# Side-chain recognition between a minibinder and the TSG101 SB domain

The target is the SB domain of human tumor susceptibility gene 101 protein (TSG101).

Target sequence: APLYKQILNLYAEENAIEDTIFYLGEALRRGVIDLDVFLKHVRLLSRKQFQLRALMQKARKTAGLSDLY

Starting binder sequence: NDDDDDDEDEELLEIFYRRQALQLIMILETIIEATADSDSDDDKELNRQATSIYNKVQRYLDEGGDASVVIEARDELLSIIDRRQ

Structure prediction before any mutation:
Amino acid sequence: APLYKQILNLYAEENAIEDTIFYLGEALRRGVIDLDVFLKHVRLLSRKQFQLRALMQKARKTAGLSDLY
Amino acid sequence: NDDDDDDEDEELLEIFYRRQALQLIMILETIIEATADSDSDDDKELNRQATSIYNKVQRYLDEGGDASVVIEARDELLSIIDRRQ
Repeated sequence: APLYKQILNLYAEENAIEDTIFYLGEALRRGVIDLDVFLKHVRLLSRKQFQLRALMQKARKTAGLSDLY
Repeated sequence: NDDDDDDEDEELLEIFYRRQALQLIMILETIIEATADSDSDDDKELNRQATSIYNKVQRYLDEGGDASVVIEARDELLSIIDRRQ
């Protein structure tokens, strides 16, 4: 079951990043962070999403799960 | 069975790219709003560039198109952010 747990964790991580980007936008609108801080975090989180997608593809291939992507 | 599987995979891939496009729209709208009234030349340039990308992604969402539009828009946005000091 480690591969199924890994796949679920990767999916949860990608969803958490989407939520974090939304929250960063709200923080910018409220003035809690400035634009350059917002852009810096968006850049870092977007690069992590790319890495998570690559890891998801590997995990699914290893588990024999190739239909959903 | 192969033809049916291919059609479902294509629909799932389209949904996947549409979800990415929606996230790009949210980010771009946030940037455009944040730079709308700024006197900064860097902010004005970012506003213009973000608006250009926004229009391309919005057109993809409205009319469909090749998924490359979404991929290129994401790469362009990240490039713009990297060039900003």

Every structure and binding effect described here is computed, not measured.

## 1. R19K/A67P/L78F

In the starting design, the first incumbent, binder R19 forms a salt bridge with target E18, L78 rests against target R43, and A67 has no lasting contact. Given these substitutions, the candidate is expected to fall short of the incumbent in binding.

K19 keeps the bridge and adds target Y11 and E14, F78 moves to target S46, and P67 makes no steady contact. Proline may disturb helix 3, but no single substitution can be blamed.

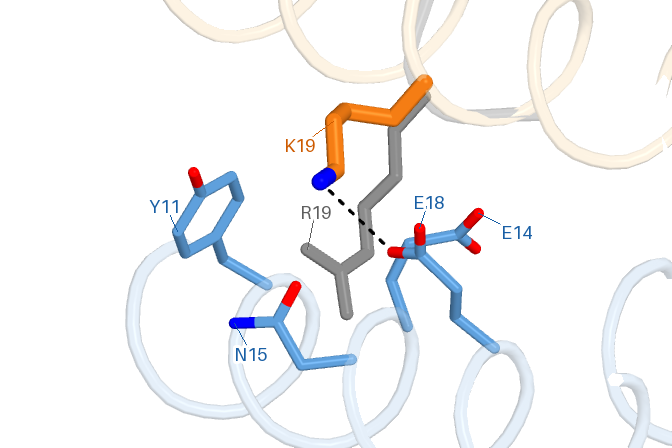
R19K near target Y11, E14, N15 and E18, with the old binder overlaid on the new pose (old side chain gray, new orange, target residues blue). These views use one predicted model apiece and draw its polar contacts as dashes; a bond that most other predictions lack is treated as absent in the text.

## 2. D82W

Binder D82, in helix 3, pairs with target R43 and R47. The D82W mutant should bind less avidly than the incumbent.

Tryptophan lies against R43, but both salt bridges disappear. These arginines apparently prefer an opposite charge to an aromatic surface.

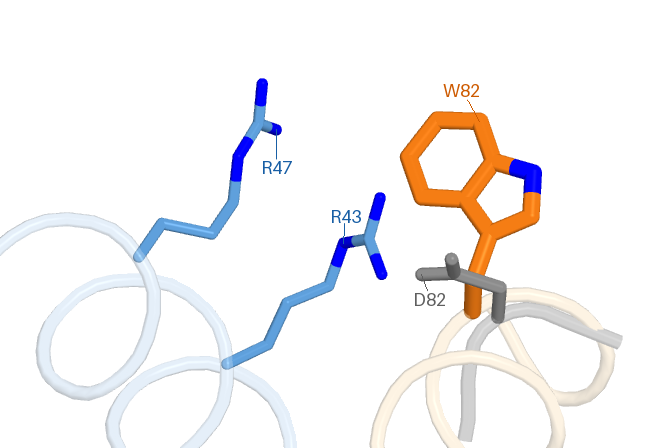
D82W beside target R43 and R47.

## 3. Q20R/M26F/R74Y

In binder helix 1, Q20 touches target R53 and M26 touches target F22. In helix 3, R74 hydrogen-bonds to the backbone of target S46. The model indicates that the substitutions strengthen the interface, and the candidate becomes the incumbent.

R20 forms salt bridges with target E14 and E18, F26 covers target I21, F22 and G25, and Y74 lies on target S46 and F50. Having no side chain, G25 plausibly leaves room for a ring, although any of the three changes could supply the gain.

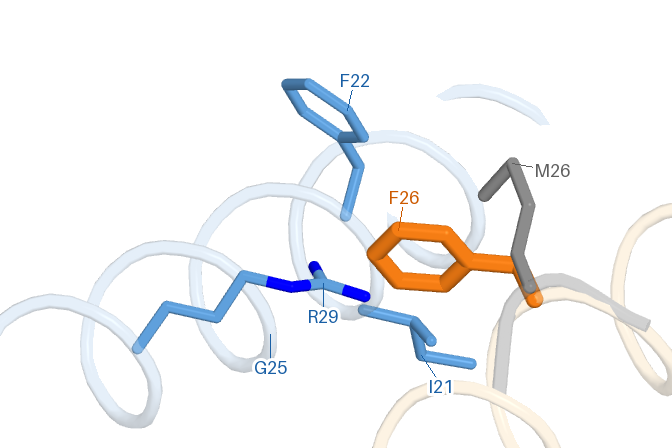
M26F with target I21, F22, G25 and R29.

## 4. R19Y/L22S/D82E

Binder R19 engages target N15 and E18, D82 bridges target R43 and R47, and L22 has no regular target partner. With these substitutions, predicted affinity decreases.

Y19 only grazes E18, E82 keeps just the R43 bridge, and S22 remains out of contact. Lost charge pairing is a likely cause, and serine may also make helix 1 less stable.

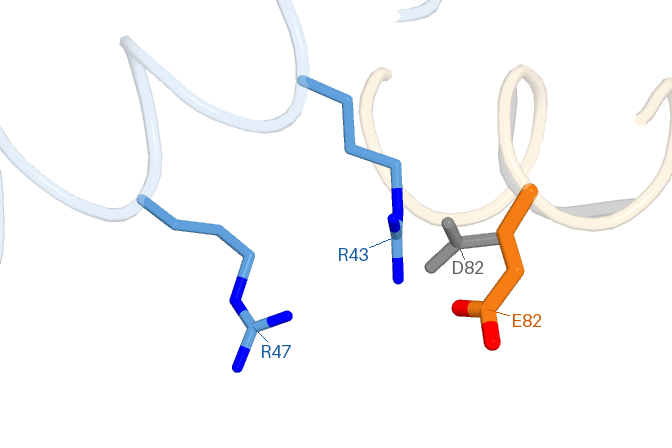
D82E beside target R43 and R47.

## 5. R20L

Binder R20 pairs with target E14 and E18. The affinity forecast for R20L is a slight decline from the incumbent.

Leucine gives up both bridges and settles against target Q49 and R53. This packing, with new contacts nearer the binder's N terminus, may offset part of the loss.

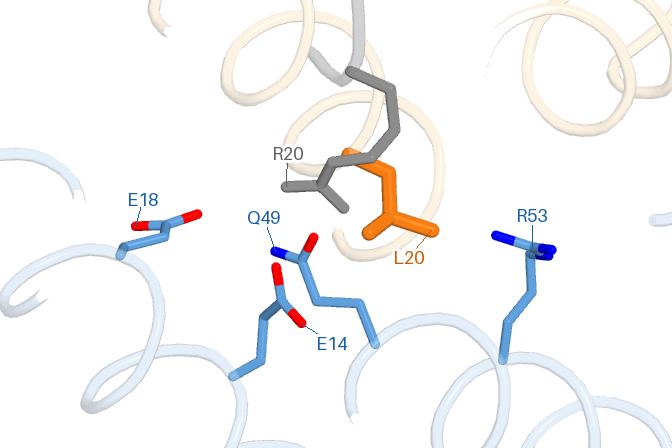
R20L among target E14, E18, Q49 and R53.

## 6. R84N/Q85R

At the binder's C terminus, R84 bridges target D36 and touches target L39, while Q85 merely brushes both. The double substitution is predicted to weaken affinity.

N84 leaves the interface, and R85 takes over both partners. An arginine may serve better in the helix than on the terminal loop. Binder Y74 also loses target F50, which could contribute.

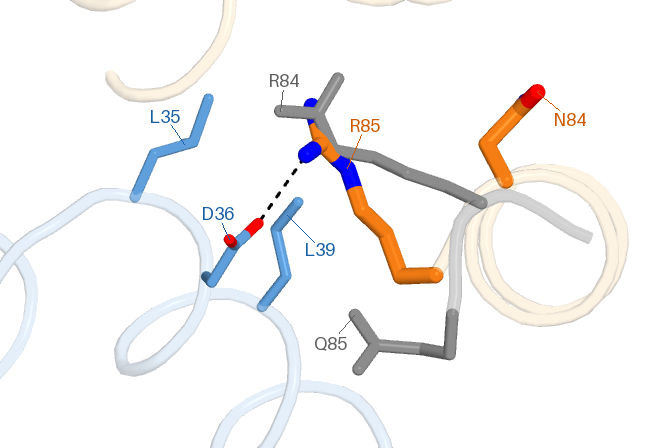
R84N/Q85R near target L35, D36 and L39.

## 7. I81M/D82E

Binder I81 sits against target L39 and R43, next to D82 and its bridges to target R43 and R47. Given I81M/D82E, the candidate is expected to bind less well than the incumbent.

M81 additionally reaches target V42, but E82 retains only R47. The longer, more flexible side chains may fit less precisely around R43, though their effects are not separated.

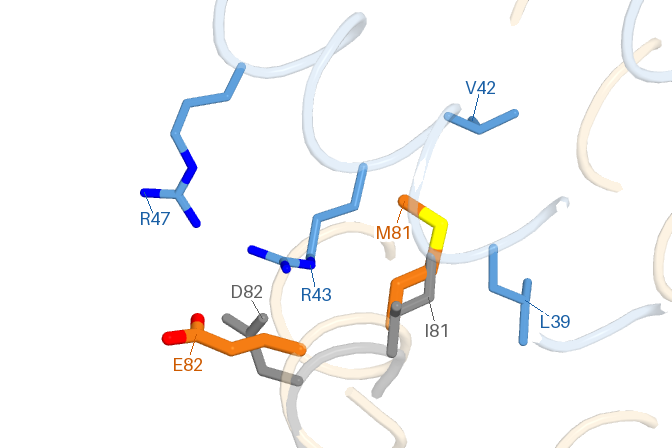
I81M/D82E with target L39, V42, R43 and R47.

## 8. F16Y

Binder F16, in helix 1, contacts target R53 and Y69. The F16Y mutant should bind more avidly than the incumbent, according to the prediction, and replaces it.

The ring stays on R53, the added hydroxyl hydrogen-bonds to target E14, and binder R20 gains target Q49 and F50. Tyrosine probably suits these polar surroundings by offering both a flat face and a hydrogen-bonding tip.

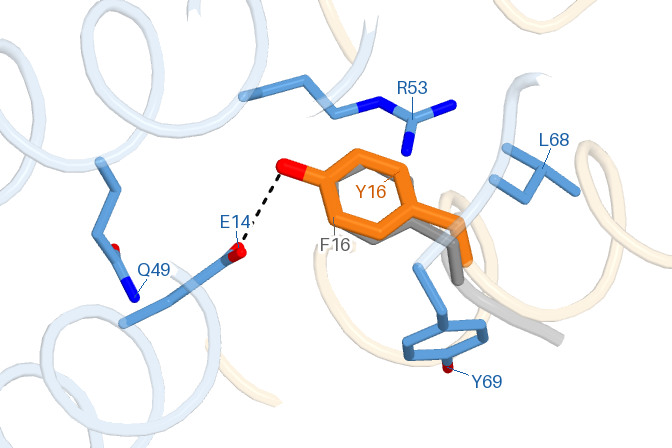
F16Y among target E14, Q49, R53, L68 and Y69.

## 9. L12F/T30V

In binder helix 1, L12 touches target L68, while T30 hydrogen-bonds to target R29 and touches target F38. The model finds a slightly stronger interface, and both substitutions are carried forward.

F12 lies across target M56, Q57 and R60, and V30 meets target G25, L28 and F38. Binder Y16 shifts its hydrogen bond from target E14 to the backbone of target Q49. Exchanging threonine's hydroxyl for a methyl plausibly suits the nonpolar patch, but neither change is tested alone.

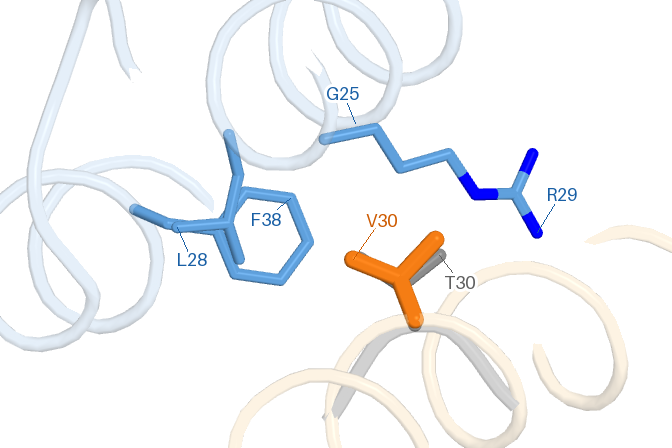
T30V with target G25, L28, R29 and F38.

## 10. F26Y/Y74F

Binder F26 covers target I21, F22 and G25, and Y74 rests on target S46 and F50. With F26Y/Y74F, predicted affinity stays about level, and the incumbent remains.

Y26 gains hydrogen bonds to target E26 and the backbone of target F22 but leaves I21, while F74 keeps both partners. The rings seem to matter more than the hydroxyls, unless opposing effects cancel.

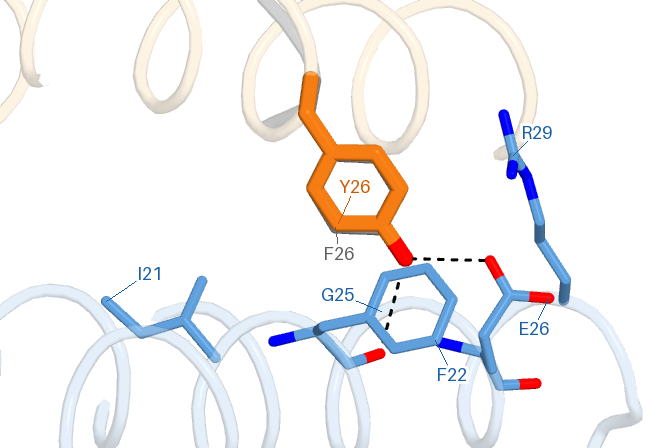
F26Y near target I21, F22, G25 and E26.

## 11. F26I

The ring of binder F26 spans target I21, F22 and G25. For F26I, the computed affinity declines from the incumbent's.

Isoleucine holds no lasting contact with the target. Hydrophobicity alone appears insufficient, probably because the shorter, branched side chain cannot reach the surface around G25.

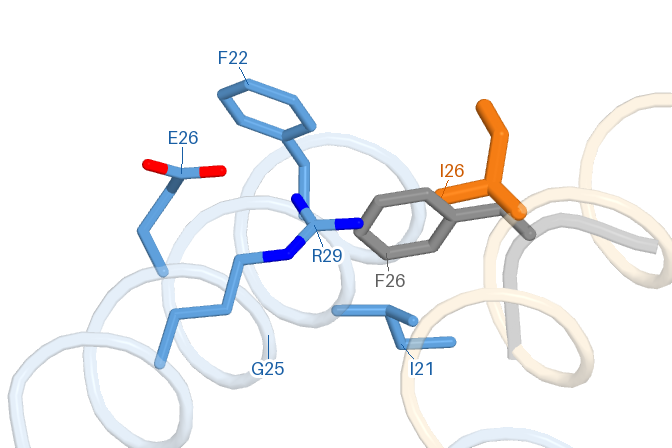
F26I near target I21, F22, G25 and E26.

## 12. R20T

In the incumbent, binder R20 now leans on target Q49, without its earlier salt bridges. R20T is predicted to lower affinity.

T20 hydrogen-bonds to target R53, while binder Y17 loses its bond to R53 and Y16 its bond to the Q49 backbone. Threonine may disrupt this network, and it favors helices less than arginine or leucine does.

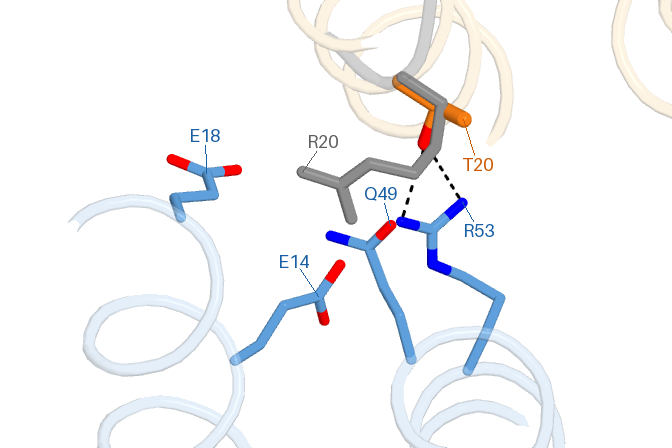
R20T among target E14, E18, Q49 and R53.

## 13. Q85K

The binder's terminal Q85 only skims target K40. Given Q85K, the candidate is expected to roughly equal the incumbent in binding, and it is not adopted.

Lysine finds no steady partner, consistent with a terminal side chain that contributes little.

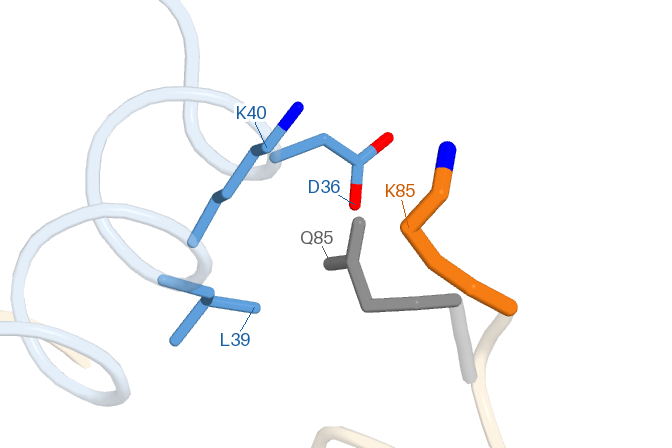
Q85K near target D36, L39 and K40.

## 14. D3G/E8D

Binder D3, in the N-terminal loop, has no stable target contact, and E8, in helix 1, lightly touches target R60. The modelled mutant should bind much as the incumbent does, so the incumbent stands.

G3 stays unengaged, and D8 makes a backbone hydrogen bond with R60. Neither original side chain seems important for recognition.

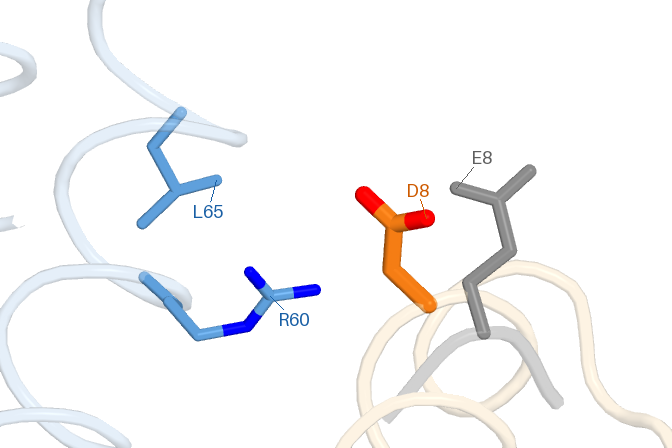
E8D with target R60 and L65.

## 15. F12R

Binder F12 rests on target M56, Q57 and R60. The model leaves interface strength essentially unchanged by F12R, and F12 is kept.

Arginine turns to target L68, the partner of the original leucine. This tolerance suggests that the ring is dispensable and that the slight gain in candidate 9 may owe more to V30.

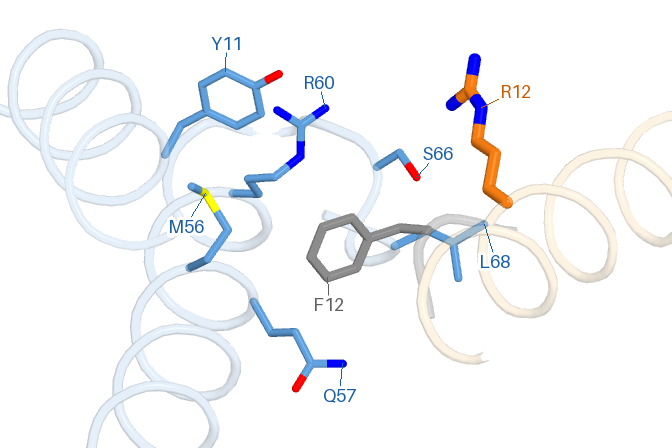
F12R among target M56, Q57, R60 and L68.

## 16. L78V

Binder L78, in helix 3, contacts target R43 and S46. With L78V, affinity is expected to hold roughly steady, and leucine stays.

Valine retains R43 but loses S46, suggesting that a smaller aliphatic side chain supplies enough packing here.

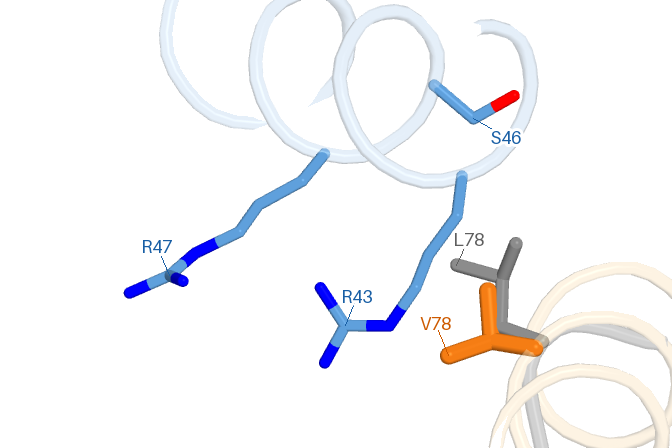
L78V beside target R43, S46 and R47.

## 17. I81M/R84A

Binder I81 touches target L39 and R43, and R84 pairs with target D36. The affinity prediction for I81M/R84A is a decline, leaving the incumbent in place.

M81 again adds target V42, while A84 touches L39 but cannot pair with D36. The missing salt bridge is a plausible cause, but methionine appears only in candidates that fare worse and may share responsibility.

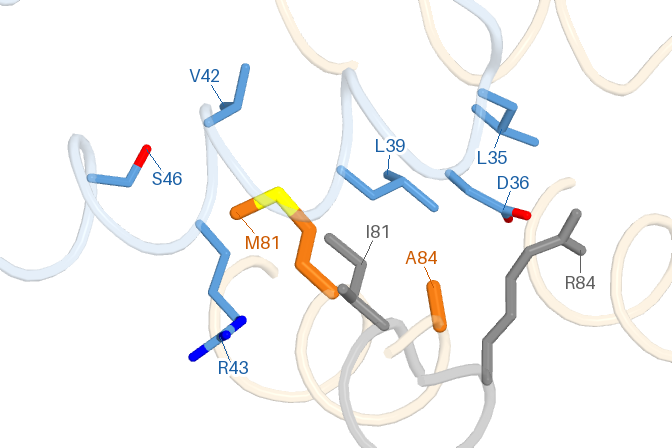
I81M/R84A with target D36, L39, V42 and R43.

## The resulting design and the target's preferences

The best design is candidate 9, which carries L12F/F16Y/Q20R/M26F/T30V/R74Y. It is predicted to bind far better than the starting design, and its interface is modelled with confidence.

Final binder sequence: NDDDDDDEDEEFLEIYYRRRALQLIFILEVIIEATADSDSDDDKELNRQATSIYNKVQRYLDEGGDASVVIEAYDELLSIIDRRQ

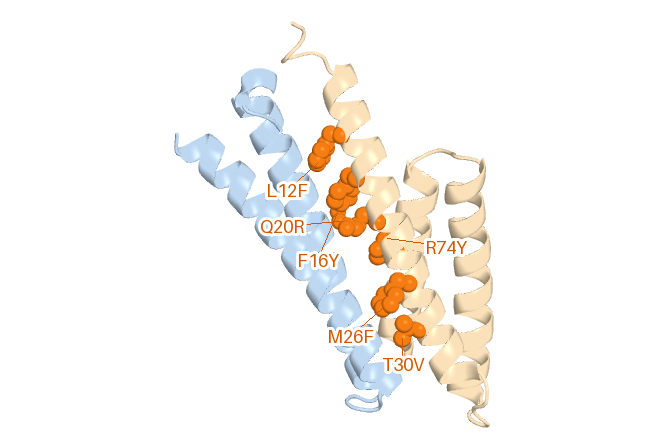
The final complex, with the target pale blue, the binder pale orange and side chains that differ from the start as orange spheres.

Along binder helix 1, the predictions favor an aromatic ring at position 26, over target F22 and G25. Beside it, nonpolar I27, V30 and I31 meet the patch around target F38. Toward the polar surface, they favor tyrosine at 16 against target R53, the only improvement isolated by a single substitution. Arginine is preferred to leucine or threonine at 20, and the best design keeps R19 paired with target E18.

Along helix 3, the favored arrangement has a ring at 74 against target S46 and F50, leucine or valine at 78, and isoleucine at 81. Complementary charges complete it, with D82 facing target R43 and R84 facing target D36.

Binder positions 3, 8, 12 and 85 appear tolerant. The predictions argue against short, branched side chains at 20 and 26 and against replacing the acid at 82 with a bulky ring. With less certainty, because these changes occur only in combinations, they also disfavor glutamate at 82, methionine at 81, proline at 67, and loss of arginine at 19 or 84.